The target is a DUF4326 domain-containing protein from Streptomyces: MAIYEIEFGALGGSRPAPSLTVKTRDITELSRTVVEHARPHITPVLTEMGRPECADALFRVNSDRTMGEFLWLDIAAGKQATFLPARIKTTPERIQRKRTRDWSSNGAKYVGRGSRWGNPNRVLKADGGWAVSHDSGGTVGTFADKSEAHRFAVDAYRSHLKARARLVGEARAELVGRDLMCWCAPELACHADVLLETANEAEAAR

The starting design is an 82-residue minibinder: SRRRRLRRLARILYRIIRRSEEAVIDLFKLAKKYKSQLIKDILNIVLSAEDEEEAIMEVAKYLDEMPEEVVEAVEKVAKKNS

In silico complex, binder last:
């Protein structure tokens, strides 16, 4: 699942269509949503240009997901043309790693156990509940609720990063703009979310 | 065998859509004739493809959702442009 922010160029000197945010994992849903959103804004302009049929266009996205363009298909002339470029920003997301043969990380960075980015605070099932155990060999909390244990482990990870300015700098350098993956189920709190926040915090927000 | 047929068709569509303006136009004509959003979605999948094999797998799924009449029409366009 990714968040796409679409910023349209101007067509024929008109105001651009309003920017659009789309949350989807499906390129066809993205393309349909963009076209449907833009159509009422570009149709009057296209009509004035004598080309109202161009409103029935496709929206093609480049492989880097940084640019898109409308693709007009002139059936009568047997030609195609591109128009109305749009800039695309993607917001990096946390992805649950899978073991299935056909699953692809699609370039996501593994940040789980065994990596430099791993949370030293592990959530372990214990008799009657859940424990959070630090890699230095100690239990640091016990909880009846699994979600509570995961939230505690993530809060501990925030402190872990806060104490390690070099690791924070490396996260900003290496993880910016990347989807991050670990084994945690999506409904559970995960240290990958802390890394996403840390890595993608804009310098302008300082 | 239907699965194999559709996967083979998906591979052909991937190739011709990326290499032939005529193929894109012909498929768009079919999309309009049958009022088929599925054909438009196939064009978008291939034209915006990041990974070839992932695109082919997705195209095959969309072909599987089509009525047989539409699949046959798409096959004719694929043969014409191969």
């Amino acid at each position: 699942m990714a968040i796409y922010e679409i910023e349209f160029g101007a067509l024929g000197g008109s105001r651009p269509a309003p920017s659009l945010t789309v949350k989807t994992r499906d390129i066809t849903e993205l393309s349909r949503t963009v076209v449907e959103h833009a159509r009422p804004h570009i149709t009057p302009v296209l009509t004035e240009m004598g080309r109202p049929e161009c409103a029935d266009a496709l929206f093609r996205v480049n492989s880097d997901r940084t640019m898109g363009e409308f693709l007009w298909l002139d059936i009568a002339a047997g030609k195609q043309a591109t128009f109305l470029p749009a800039r695309i920003k993607t917001t990096p997301e946390r992805i649950q790693r899978k073991r299935t043969r056909d699953w692809s990380s699609n370039g996501a960075k593994y940040v789980g156990r065994g990596s430099r980015w791993g949370n030293p605070n592990r959530v372990l099932k214990a008799d009657g509940g859940w424990a959070v155990s630090h890699d230095s060999g100690g239990t640091v909390g016990t909880f009846a609720d699994k979600s509570e244990a995961h939230r505690f482990a993530v809060d501990a990870y925030r402190s872990h990063l806060k104490a390690r300015a070099r690791l924070v700098g490396e996260a900003r350098a290496e993880l910016v703009g990347r989807d991050l993956m670990c084994w945690c189920a999506p409904e559970l709190a995960c240290h990958a979310d802390v890394l996403l926040e840390t890595a993608n915090e804009a310098e302008a927000a300082r | 065998s239907r699965r194999r047929r559709l996967r083979r068709l998906a591979r052909i569509l991937y190739r011709i859509i990326r290499r032939s303006e005529e193929a894109v136009i012909d498929l768009f004509k079919l999309a309009k004739k049958y009022k088929s959003q599925l054909i438009k979605d196939i064009l978008n999948i291939v034209l915006s493809a990041e990974d070839e094999e992932e695109a082919i797998m997705e195209v095959a799924k969309y072909l599987d959702e089509m009525p047989e009449e539409v699949v046959e029409a798409v096959e004719k366009v694929a043969k014409k442009n191969s």

The site spans target strand residues, including L58, R60, V61, L73 and G78 to Q80, and the target helix residues I27, T28, S31, R32 and I75. Target loops add D56, S63 and R65. The binder meets this surface mainly with helices 2 and 3.

All structures and changes in binding described here are predictions, not measurements. Each mutant is compared with the parent sequence, the best design up to that point.

Q: What does the swap L43K do in binder helix 3?

A: The predicted effect is strongly negative. L43 rests against target L58, whereas the lysine mutant cannot be placed reliably on the target. A charge is probably a poor partner for that hydrophobic side chain.

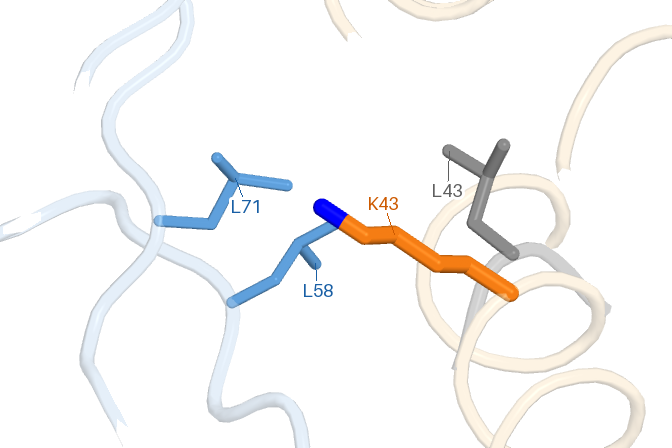
L43K is laid onto the parent's pose near target L58 and L71, with the old side chain gray, the new one orange and target residues blue. The close-ups each come from a single predicted structure, whose polar contacts are dashed; the text goes by what most predictions agree on, which may be fewer bonds.

Q: What happens when I25E in helix 2 is paired with S48N in helix 3?

A: The pair has a large negative effect on predicted binding. In the parent sequence, I25 contacts target L73, G78 and K79, while S48 touches target I27 and hydrogen-bonds with target V61 and R65. No convincing complex emerges, and neither swap can be blamed alone.

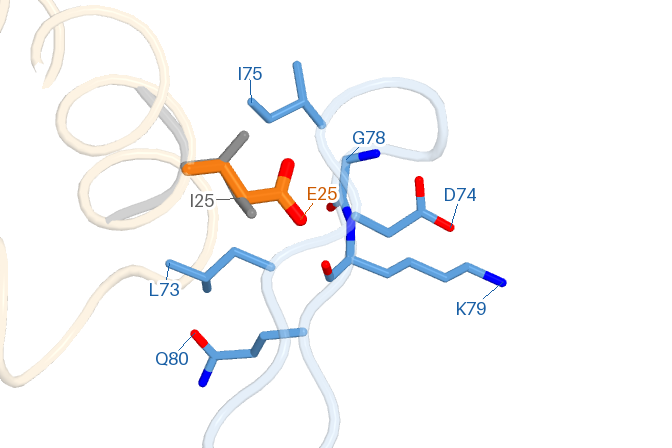
I25E is overlaid on the parent's pose beside target L73, G78 and K79.

Q: How does E21Q, which removes a charge from helix 2, fare?

A: Its predicted effect is negative. Both side chains lie against target Q80. Elsewhere, binder F28 loses target I75, although binder E50 and Y62 gain contacts. These shifts do not clearly explain the result.

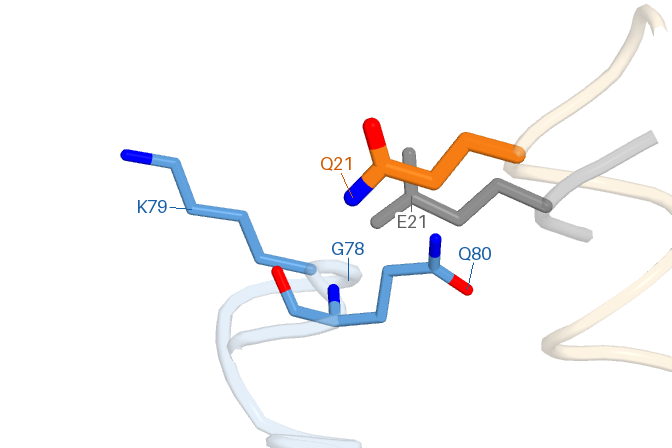
E21Q is shown with target G78, K79 and Q80.

Q: What follows from Y62K in helix 4?

A: The predicted effect is positive, and K62 joins the parent sequence. The tyrosine's hydrogen bond to target T28 disappears, and the lysine sits near the like charge of target R32, neither of which suggests a gain. Binder E50 newly touches target R65, but the cause remains uncertain.

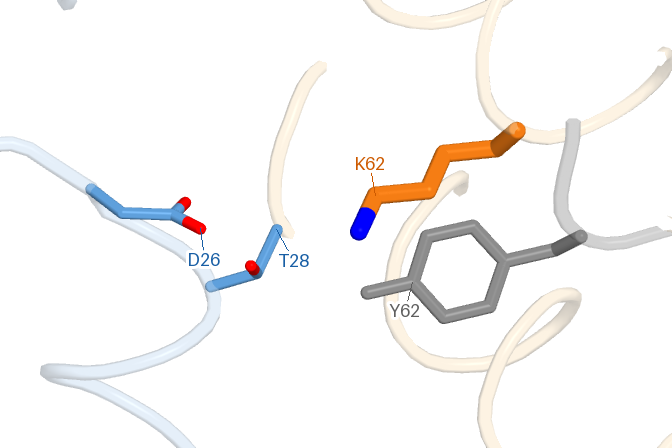
Y62K appears beside target D26 and T28.

Q: What does I25D do in helix 2?

A: It is strongly negative for predicted binding. Isoleucine fits against target L73, G78 and K79, but with aspartate there is no dependable bound arrangement. A short, charged side chain likely cannot cover this largely nonpolar patch.

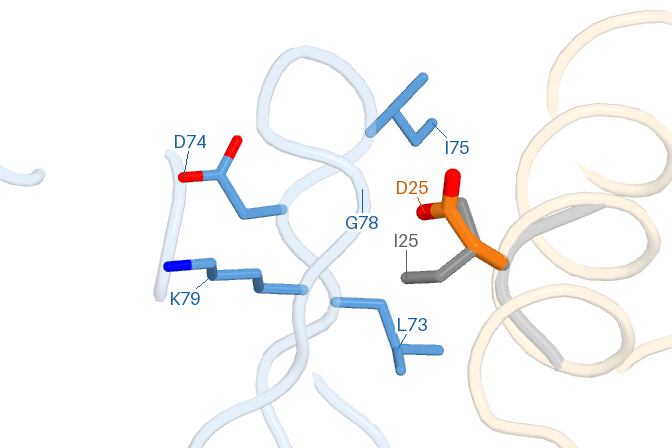
I25D is superimposed on the parent's pose near target L73, G78 and K79.

Q: What about reversing a charge in helix 2 with E21K?

A: A large negative effect is predicted. E21 touches target K79 and Q80 and hydrogen-bonds to the latter's backbone, while the mutant has no trustworthy placement. Repulsion between the new lysine and target K79 is one plausible reason.

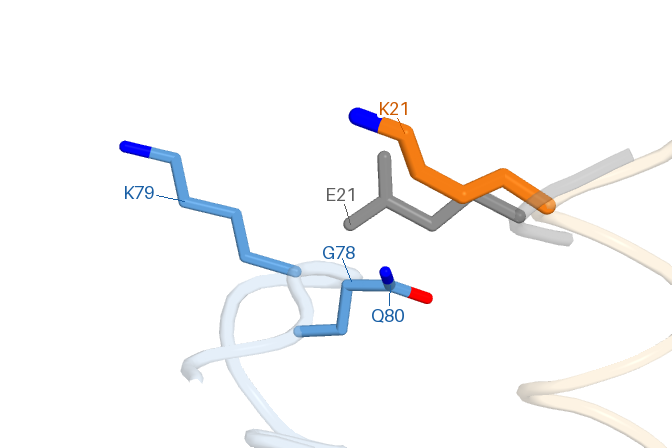
E21K is drawn with target G78, K79 and Q80.

Q: How does N44V in helix 3 compare?

A: The effect on predicted binding is positive, so V44 is carried forward. Asparagine hydrogen-bonds to target S31. Valine gives up that bond but still touches the serine and adds target I27 and L58, suggesting that this spot rewards hydrophobic packing.

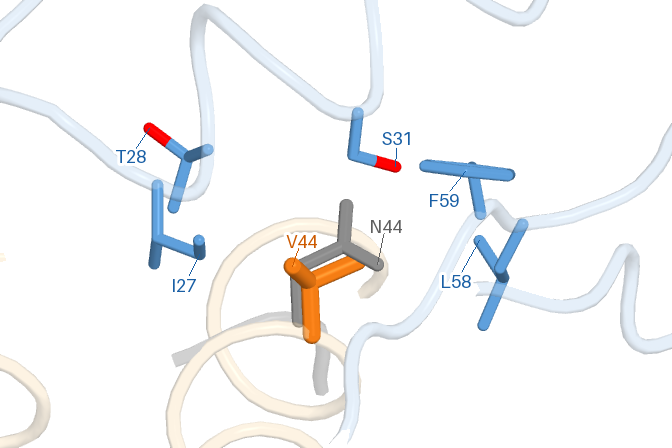
N44V is shown among target I27, S31 and L58.

Q: What if E21G removes a helix 2 side chain altogether?

A: The predicted effect is neutral, and the parent sequence stays. Glycine loses the hydrogen bond to the backbone of target Q80 and hardly reaches that residue. The bond therefore seems dispensable here. Glutamine and lysine, tried in earlier parents, may suffer more from what they add than from what they remove.

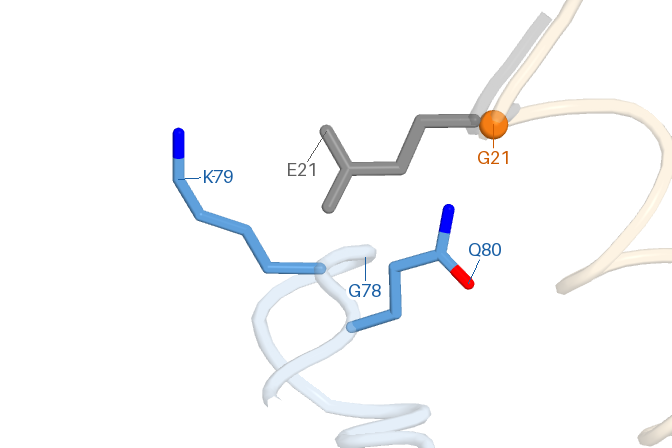
E21G appears next to target G78, K79 and Q80.

Q: What comes of D41H in helix 3?

A: This swap is negative for predicted binding. Histidine leans on target T28 just as aspartate does. Its ring may fit less comfortably, but the contacts show no cause.

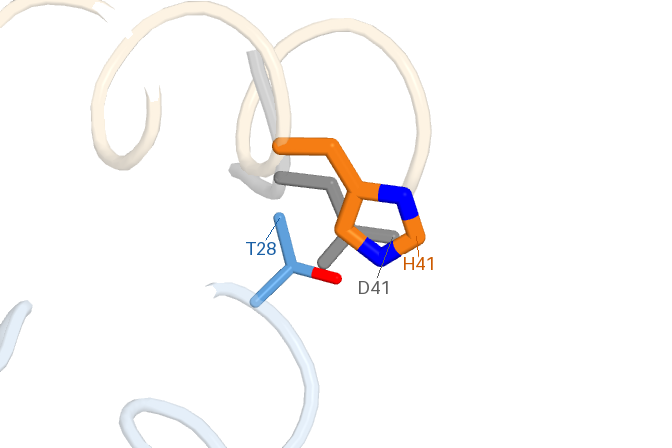
D41H is shown with target T28.

Q: How do I25N in helix 2 and V44L in helix 3 act together?

A: Their predicted effect is negative. N25 hydrogen-bonds to the backbone of target G78 but loses target L73 and K79. L44 retains target I27 and L58 and trades target S31 for T28 and R60. Binder E21 and L43 also lose their partners, target Q80 and L58. Either swap could be responsible.

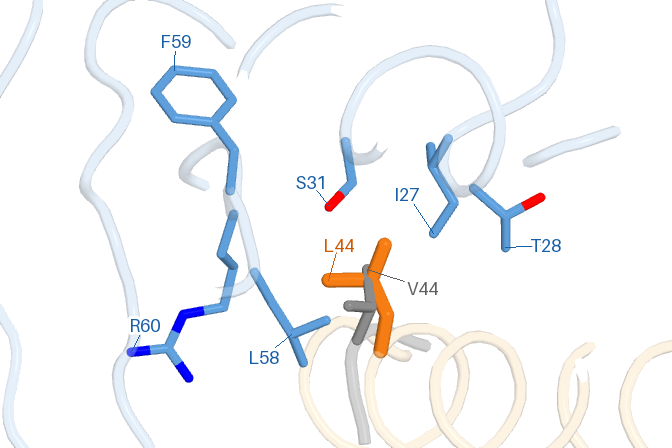
V44L is drawn among target I27, T28, S31, L58 and R60.

Q: What does D41T do in helix 3?

A: The predicted effect is strongly negative. Threonine keeps the contact with target T28, while binder V44 loses target I27. A branch close to the backbone may disturb the helix's fit, though this small contact change hardly explains so large a drop.

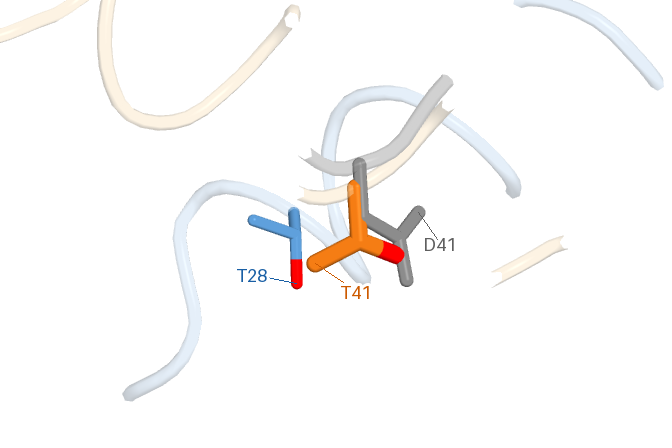
D41T appears beside target T28.

Q: What results from combining L43I and S48N in helix 3?

A: Together they have a negative effect on predicted binding. I43 still meets target L58. N48 keeps the hydrogen bond to the backbone of target V61 and adds target I27 and R60, but loses the bond to target R65. Binder E50 also stops resting on target S63 and R65. A looser hold on that loop may matter, but the swaps' effects cannot be separated.

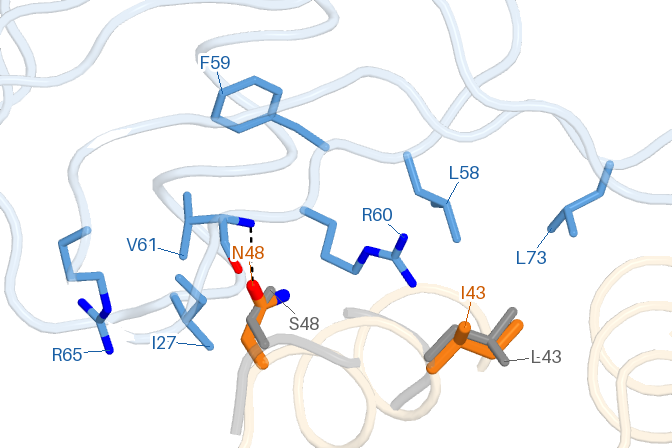
S48N and L43I are shown with target I27, L58, R60, V61 and R65.

Q: How does D41N in helix 3 fare?

A: Its predicted effect is neutral, and the parent sequence keeps D41. Both residues touch target T28. Asparagine resembles aspartate in shape, unlike histidine or threonine, so shape seems to count for more than charge here.

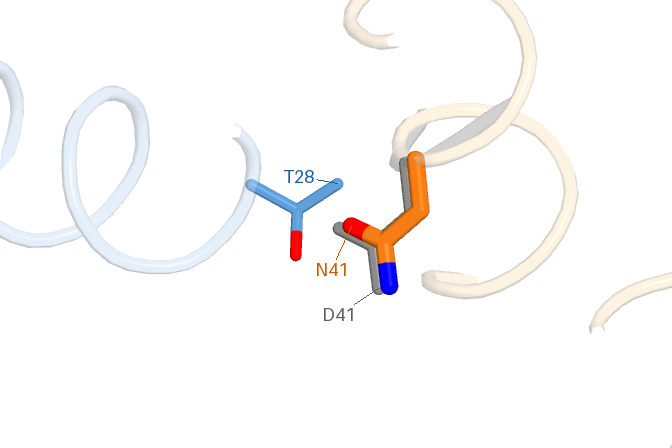
D41N is drawn next to target T28.

Q: What happens with S48W in helix 3?

A: The effect on predicted binding is large and negative. Tryptophan lies against target R60 and V61 but lacks the serine's hydrogen bonds to target V61 and R65. Binder L47 loses target R60, and binder E50 loses its packing against target S63 and R65. The bulky ring probably pushes its neighbours away.

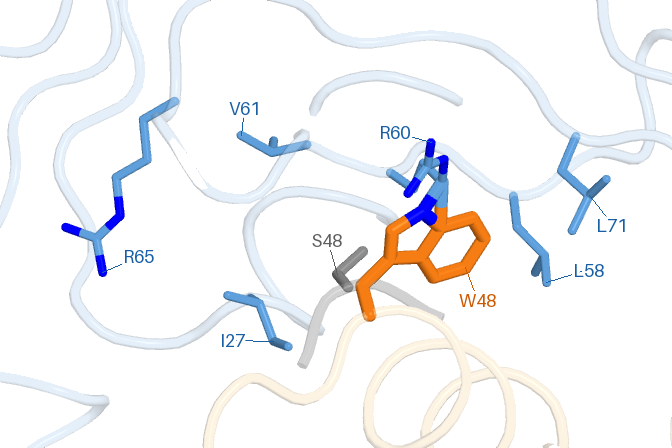
S48W appears among target R60, V61 and R65.

Q: What do A49S and E50T do in the loop after helix 3?

A: The pair is neutral for predicted binding and is not kept. A49 only grazes target S63, and S49 has no consistent partner. T50 retains target S63 but gives up the glutamate's contact and salt bridge with target R65, so that bridge appears inessential in this combination.

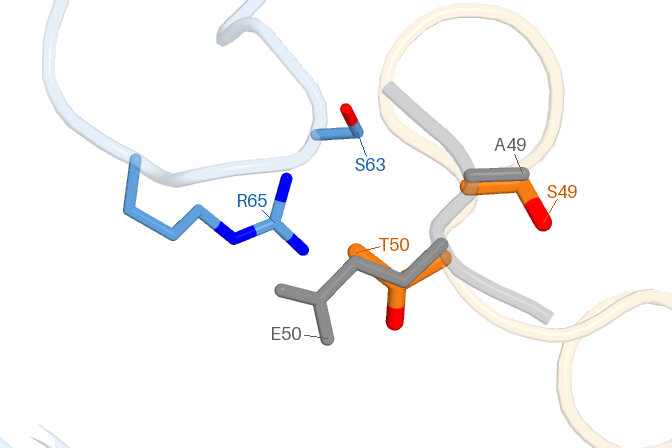
E50T and A49S are shown with target S63 and R65.

Q: What about L47V in helix 3 with E50D in the adjoining loop?

A: The predicted effect is positive, and both swaps enter the parent sequence. V47 keeps the contact with target R60. D50 keeps target S63 and R65, including the salt bridge, while binder F28 loses target L58. Shorter side chains may hold the same partners with less loss of freedom, but neither swap can be credited alone.

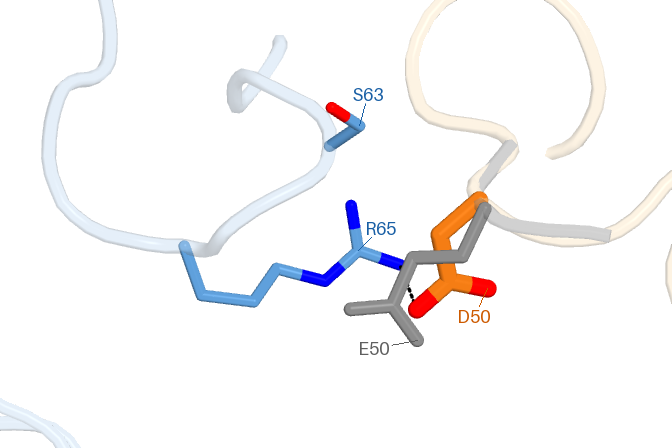
E50D is drawn beside target S63 and R65.

The best design overall carries N44V, L47V, E50D and Y62K, with a large positive effect on predicted binding relative to the start: SRRRRLRRLARILYRIIRRSEEAVIDLFKLAKKYKSQLIKDILVIVVSADDEEEAIMEVAKKLDEMPEEVVEAVEKVAKKNS

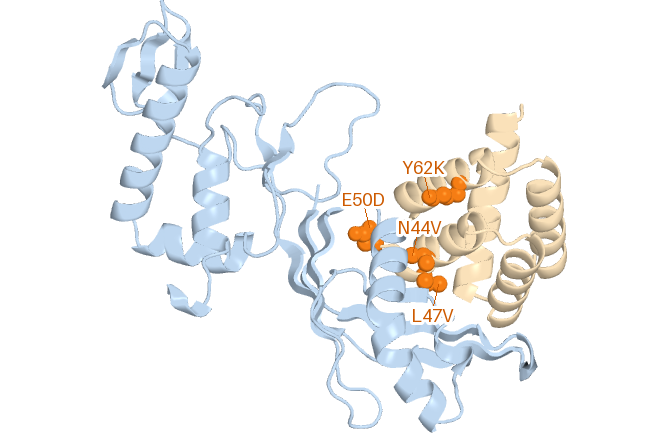
The whole final complex shows the target in pale blue and the binder in pale orange, with side chains that differ from the start as orange spheres.

For this target, the predictions favor a hydrophobic centre. Binder V24, I25 and F28 cover target L73, binder L43 meets target L58, and a compact nonpolar V44 reaches target I27 and L58. Around them, binder K32 and K40 form salt bridges with target D56, though no swap tests them.

The predictions also favor aspartate or asparagine at binder position 41 and a small, hydrogen-bonding serine at 48. Binder V47 and D50 are favored as a pair facing target R60, S63 and R65. Binder position 21 accepts glutamate or glycine, and lysine beats tyrosine at 62 for unclear reasons. The choices to avoid in the binder are charges in the hydrophobic centre, such as aspartate at 25 or lysine at 43, along with lysine or glutamine at 21, threonine or histidine at 41, and tryptophan at 48.